User: The target is a GIY-YIG nuclease family protein: MKGSYILIAEIDKPKRIKIGKLGEIYFKKGYYAYVGSALNSLEKRIGRHIRKEKKIRWHIDYLLQHASIKKIFYKEGDEREECMIASKFDLNYIPKFGSSDCNCKSHLFYSKNMVSIEKIIKKIGMKEWVKN

The starting antibody Fv is: VH: EVQLVESGAEVKKPGSSVKVSCKASGDSFSRAAISWVRQAPGQGLEWMGGIFPGFNEINYAQKFQGRVTITADESTSTAYMELSSLRSEDTAVYYCARTPDILSFPFVQYGPFYVWGQGTTVTVSS VL: QSALTQPASVSGSLGQSVTISCTGSSSNIGKGDDVSWYQQHPGKAPNLMIYDDIRPSGVSNRFSGSKSGNTASLTISGLQAEDEADYYCSSKATADTWVFGGGTKLTVL

Computed backbone of the complex, before any changes:
Amino acid sequence: MKGSYILIAEIDKPKRIKIGKLGEIYFKKGYYAYVGSALNSLEKRIGRHIRKEKKIRWHIDYLLQHASIKKIFYKEGDEREECMIASKFDLNYIPKFGSSDCNCKSHLFYSKNMVSIEKIIKKIGMKEWVKN
Amino acid sequence: EVQLVESGAEVKKPGSSVKVSCKASGDSFSRAAISWVRQAPGQGLEWMGGIFPGFNEINYAQKFQGRVTITADESTSTAYMELSSLRSEDTAVYYCARTPDILSFPFVQYGPFYVWGQGTTVTVSS
Amino acid sequence: QSALTQPASVSGSLGQSVTISCTGSSSNIGKGDDVSWYQQHPGKAPNLMIYDDIRPSGVSNRFSGSKSGNTASLTISGLQAEDEADYYCSSKATADTWVFGGGTKLTVL
């Protein structure tokens, strides 16, 4: 299955995290929505993000060493839609996070509460990823 | 300690442009944003836009979109705000303001306005 | 034209407490926690007093911030003469933009 996805991850207390070449960034307690795409397999990509043991490649990999995934949403599709999806988030964001190969300001958005993130996701029309 | 020093007062005619400088001293220029806030005589504060040099990010308030240009020169630790097509309503004090360093404070785009310049008075009159 | 509403003025007696309100909507204050408060004495640049409930280093513990629904509040306890100033709230208008309230003149009696 190909498409786009959103991870909602929680930081349970404030942390300074080195995010690759972006450097060390102060992360508030709260919820972070990461927008990504998997044009090969959503299942493999999401499974990789859930695993803690993996080779660090992307900005999200650094964050997930310190955050726990709470919910996952997806949308099937053959095209890269992550920048269009990211554009729907009028929330605080970490500049340039996960967006080095596009014109988006960011693919990582922050809210103090999960409801604010979920409202945006519902408006986009993405489905919750339910594991068996 | 971070300090911001702005360029001197300016008197301008309607239709011209003004460019105000804001030189930062202290810590790393690239790890914070510089915002521009103006205050007309007897009026409140109005955010104009900001620049985050470390992320190469620039944003403007809708009201000023198309008339304001904000730039930064990291080699001199100086931000600039240029306002074009000046009108009498643009007579104001123009402040630059700097956010906290992203390593010492939760990151927020272009705010809060932690350290302020002394203000630059721009008078637009014929 | 401000999306944030502050009373034009408030007053309090020396040693008392005052609260200055800043009311927005679900599209600004009610969307998040990013409200900041600035004190401005005449002829001077503003100073950051409170960011949400965080007090910057060097700001007196007499200043505190709180938020409920669409309204943020700045509370100043133990009023002193030097607290007489204009106070502005600020919040995000969008993720990338900020807006100020109209300002509140505090008079210390």

Advisor: Every structure and outcome here reflects a prediction of the interface rather than a laboratory measurement.

User: Numbering each chain sequentially, what do VH Gly54Leu, Leu103Ala and Ser104Asp do?

Advisor: Computed binding goes up sharply, and all three are kept. VH Asp104 forms a salt bridge with target Arg16, which serine only grazed. VH Ala103 retains leucine's contacts with target Arg16 and Glu24, while VH Leu54 now brushes target Leu22. VH Phe55 also settles against that leucine, and VH Arg31 gains hydrogen bonds to the target backbone. No single replacement can take the credit.

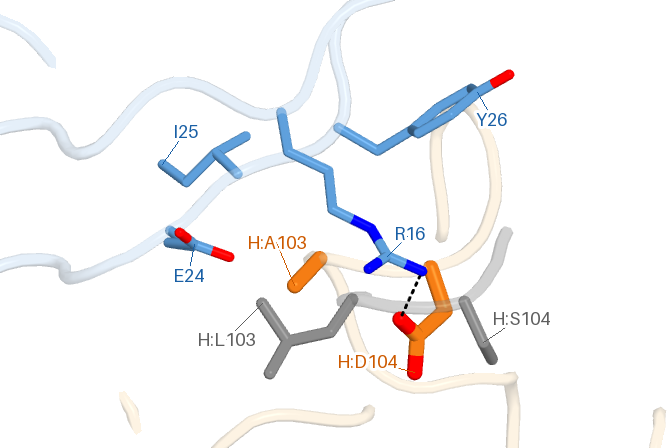
VH Leu103Ala and Ser104Asp, with old side chains gray and new ones orange, beside target Arg16, Glu24 and Tyr26 in blue. Only one of the repeated predictions is pictured each time, with dashes for its possible hydrogen bonds; the text counts only contacts that most of the models share.

User: What about adding VH Glu57Thr and Ile102Pro?

Advisor: The pair is predicted to stabilize the complex and carries forward. Like isoleucine, VH Pro102 rests on target Ile25 and shares a backbone hydrogen bond with target Tyr26. VH position 57 stays marginal, so the local contacts hardly explain the gain. Elsewhere, VL Asp52 gains a salt bridge to target Lys28.

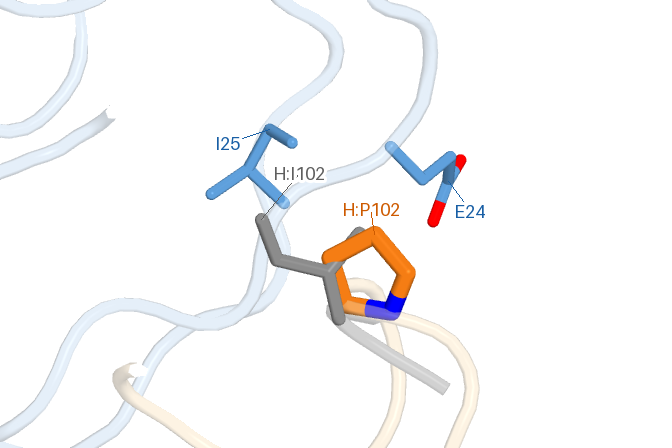
VH Ile102Pro beside target Glu24 and Ile25.

User: And VH Phe55Lys with VL Asp96Tyr?

Advisor: This variant is far inferior by the score and is dropped. VH Phe55 lay against target Leu22, Pro95 and Lys96, and VL Asp96 hydrogen-bonded to target Tyr93. Lysine may suit that greasy, positively charged patch poorly, but the variant cannot be placed reliably, so its contacts are unknown.

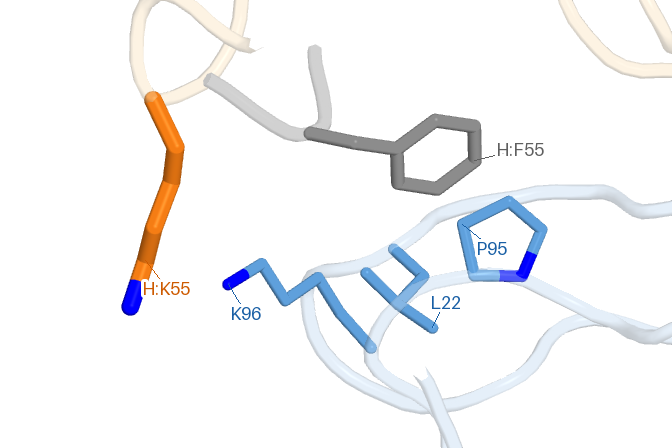
VH Phe55Lys, laid onto the earlier design's pose, with target Leu22, Pro95 and Lys96.

User: How do VL Gly32Phe and Asp34Glu fare?

Advisor: The modelled interaction gets stronger, making this the best design so far. VL Phe32 leans on target Asn92, where glycine had no steady contact. VL Glu34 keeps the salt bridge to target Lys28 and, perhaps through its extra length, also hydrogen-bonds to Asn92. Neighbouring VL Asp33 gains salt bridges to target Lys28 and Lys112.

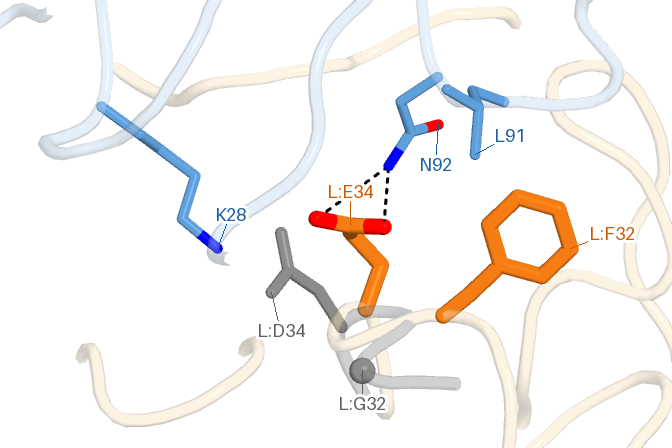
VL Gly32Phe and Asp34Glu near target Lys28, Leu91 and Asn92.

User: What happens with VH Phe107Gln plus VL Glu34Tyr and Lys92Leu?

Advisor: Computed binding goes down steeply, so none is kept. VH Phe107 nestled among target Lys28, Asn92, Tyr93, Ile94 and Tyr110, whereas glutamine meets only target Pro95. The VL replacements give up a salt bridge to target Lys28 and their hydrogen bonds to Asn92. Both packing and polar losses probably contribute.

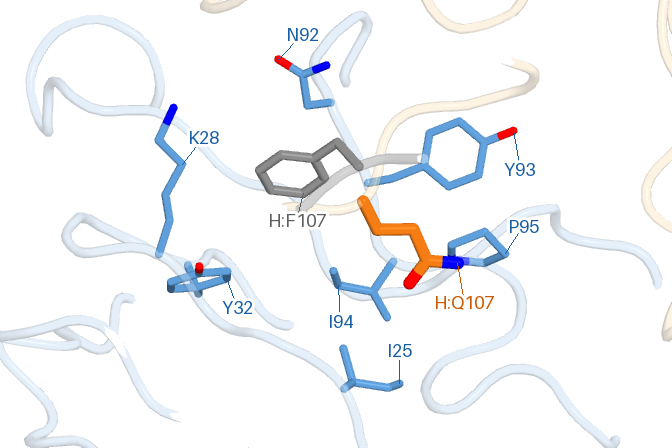
VH Phe107Gln with target Lys28, Asn92, Ile94 and Pro95.

User: And VH Phe55Leu and Phe107Tyr with VL Asp33Ser?

Advisor: This design is predicted to bind much more weakly and is set aside. VH Tyr107 keeps the ring's contacts and adds a hydrogen bond to target Tyr32. However, VH Leu55 shifts from target Leu22 toward Tyr93 and Lys105, and VL Ser33 trades its salt bridges for a hydrogen bond to target Lys28. Those changes, or burying a hydroxyl, could be responsible.

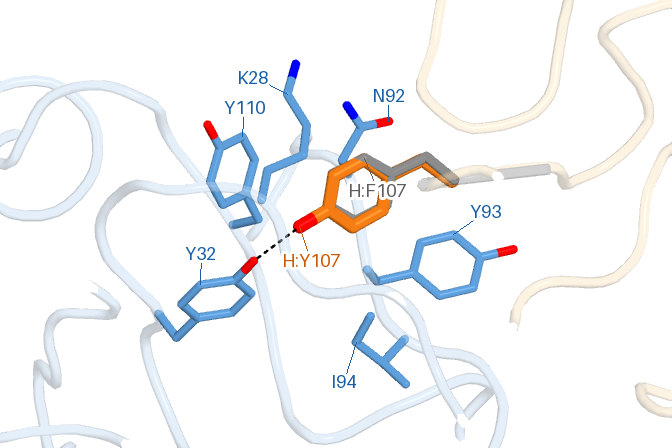
VH Phe107Tyr among target Lys28, Tyr32, Ile94 and Tyr110.

User: What of VH Phe107Pro and VL Ala95Ile?

Advisor: They are predicted to destabilize the complex and are not retained. VH Pro107 reaches only target Ile25 and Ile94. VL Ile95 extends alanine's contact with target Tyr93 to Leu91 and Asn92, apparently too little to offset the missing aromatic ring.

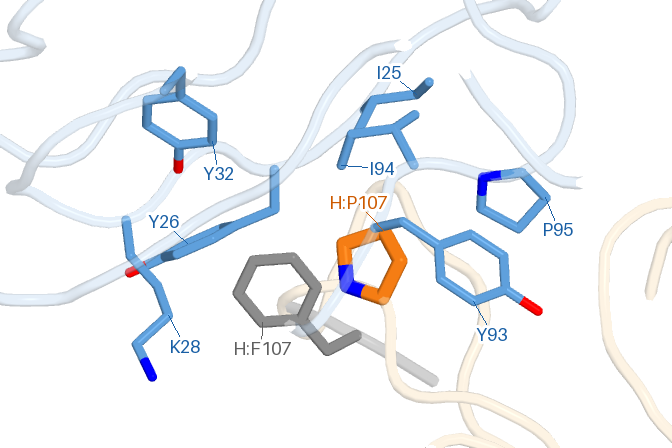
VH Phe107Pro near target Ile25, Lys28 and Ile94.

User: How does the step with VH Pro106Phe and VL Asp96Leu go?

Advisor: The modelled interaction gets much weaker, and both are discarded. VH Phe106 still meets target Tyr26 and Lys28 and adds Tyr110, but VH Phe107 loses target Lys28, Asn92 and Tyr110, suggesting that the rings crowd each other. VL Leu96 also lacks aspartate's hydrogen bond to target Tyr93 and salt bridge to target Lys105.

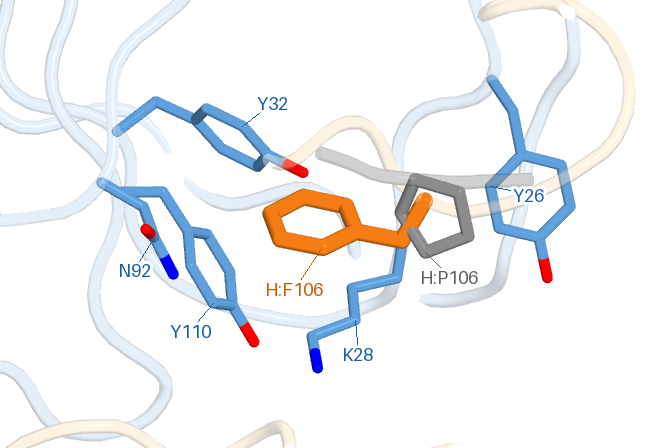
VH Pro106Phe beside target Tyr26, Lys28 and Tyr110.

User: And VH Phe55Tyr with VL Glu34Asp and Asp96Glu?

Advisor: Computed binding is about unchanged, so the best design so far stands. VH Tyr55 and VL Glu96 preserve their predecessors' chemistry and contacts. VL Asp34 loses the salt bridge to target Lys28 but still hydrogen-bonds to target Asn92.

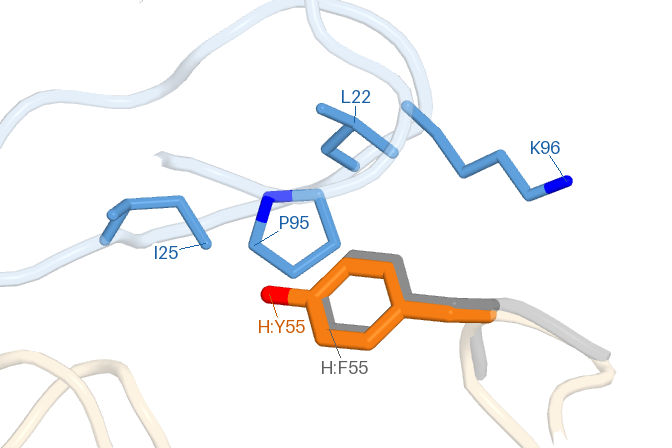
VH Phe55Tyr with target Leu22, Pro95 and Lys96.

User: What do VH Arg31Lys and Gln109Tyr do alongside VL Asp52Thr?

Advisor: The result is inferior by the score and is left behind. VH Tyr109 keeps glutamine's hydrogen bond to the backbone of target Tyr93 and adds packing there. But VH Lys31 loses the backbone of target Leu22 and Glu24, and neutral VL Thr52 gives up the salt bridge to target Lys28.

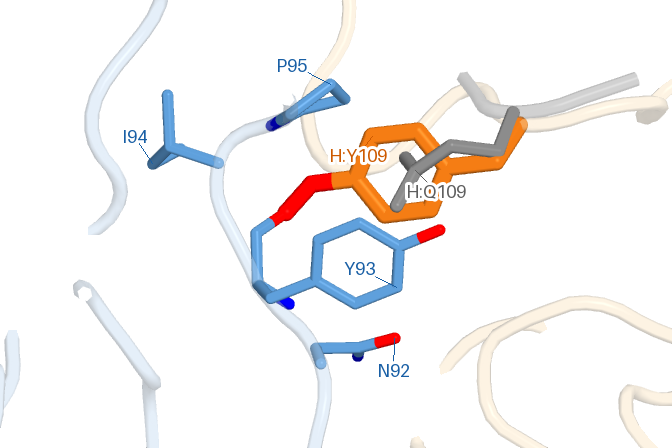
VH Gln109Tyr near target Tyr93 and Pro95.

User: How about VH Thr99Ser, Pro102Ile and Asp104Leu?

Advisor: The modelled interaction holds roughly steady, and none is adopted. VH position 99 has no steady target contact either way, and VH Ile102 matches proline's contacts. VH Leu104 forfeits the salt bridge to target Arg16, which therefore seems dispensable.

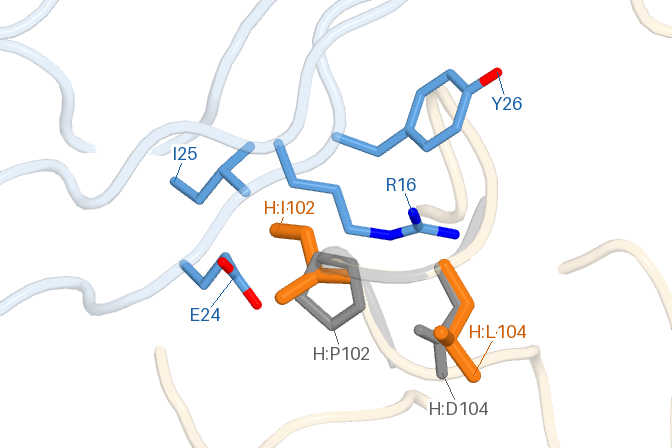
VH Pro102Ile and Asp104Leu beside target Arg16, Ile25 and Tyr26.

User: And VH Arg31Val, Phe55Tyr and Thr99Ser?

Advisor: This variant is predicted to bind about as tightly, so nothing carries forward. VH Val31 loses arginine's hydrogen bonds, VH Tyr55 holds target Pro95 and Lys96 but not Leu22, and VH Ser99 stays uninvolved. Since VH Arg31 appears optional, the earlier decline with Arg31Lys may owe more to its companion replacements.

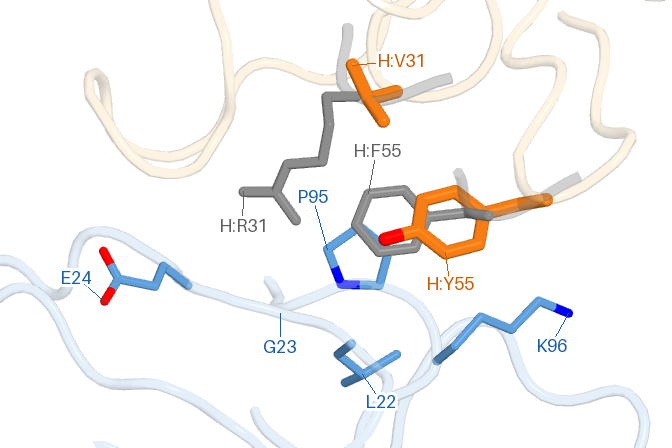
VH Arg31Val and Phe55Tyr with target Leu22, Glu24, Pro95 and Lys96.

User: What follows from VH Pro106Lys and VL Glu34Asp?

Advisor: They are predicted to destabilize the complex greatly and are rejected. VH Lys106 still touches target Tyr26 and Lys28, but VL Asp34 and VH Phe107 both lose Lys28, and VH Asp104 loses its salt bridge. VL Asp34 was tolerated in another combination, so suspicion falls on VH Lys106, which may loosen the loop or repel the target's lysine.

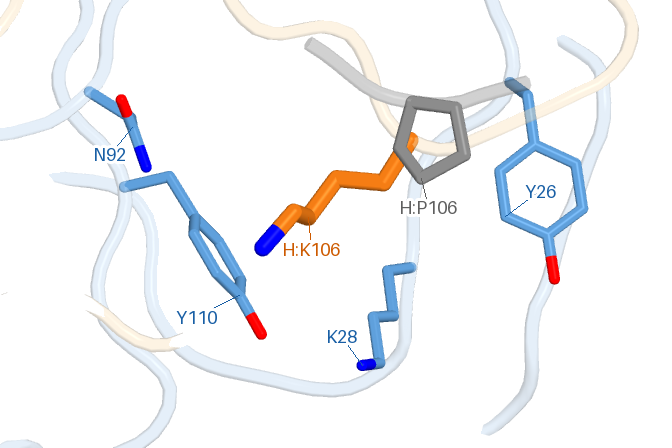
VH Pro106Lys near target Tyr26, Lys28 and Asn92.

User: And VH Phe55Tyr with Asp104Arg?

Advisor: By the score it is about level, leaving the best design so far in place. VH Tyr55 keeps phenylalanine's contacts, while VH Arg104 loses target Arg16 and merely skims target Tyr26. Even charge reversal seems tolerated here.

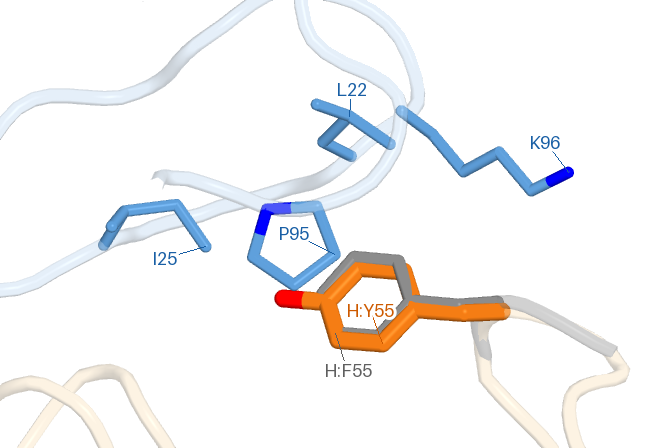
VH Phe55Tyr beside target Leu22, Ile25, Pro95 and Lys96.

User: Which design is best overall?

Advisor: The one from the fourth step, predicted to bind far more tightly than the start. It carries VH Gly54Leu, Glu57Thr, Ile102Pro, Leu103Ala and Ser104Asp, plus VL Gly32Phe and Asp34Glu: VH: EVQLVESGAEVKKPGSSVKVSCKASGDSFSRAAISWVRQAPGQGLEWMGGIFPLFNTINYAQKFQGRVTITADESTSTAYMELSSLRSEDTAVYYCARTPDPADFPFVQYGPFYVWGQGTTVTVSS VL: QSALTQPASVSGSLGQSVTISCTGSSSNIGKFDEVSWYQQHPGKAPNLMIYDDIRPSGVSNRFSGSKSGNTASLTISGLQAEDEADYYCSSKATADTWVFGGGTKLTVL

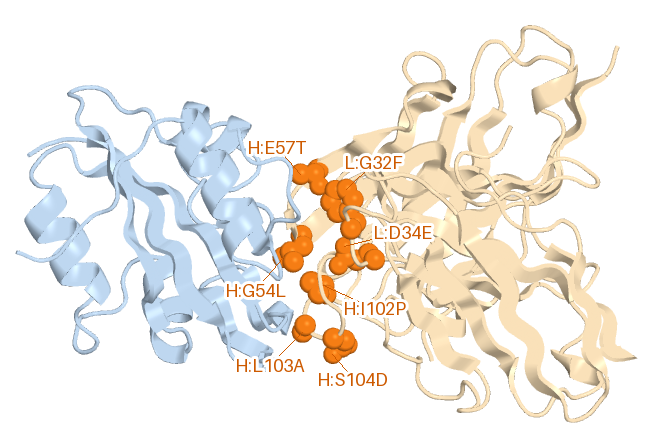
The final complex, with the target pale blue, the binder pale orange and side chains that differ from the start as orange spheres.

User: What does this target want from a binder?

Advisor: The replacements come in groups, so individual roles are inferred. The predictions favor VH Pro106 and Phe107 against the target surface around Tyr26, Lys28 and Ile94, and phenylalanine or tyrosine at VH 55 over target Pro95 and Lys96. They favor acidic side chains at VL 33, 34, 52 and 96, facing target Lys28, Lys112 and Lys105, with VL Phe32 and Lys92 at target Asn92. VH 102 supplies a backbone hydrogen bond as either proline or isoleucine, and VH 31, 99 and 104 appear more forgiving.

The predictions disfavor combinations that replace VH Phe107, even with tyrosine, put bulk or positive charge at VH 106, remove the aromatic ring at VH 55, or neutralize those VL acids.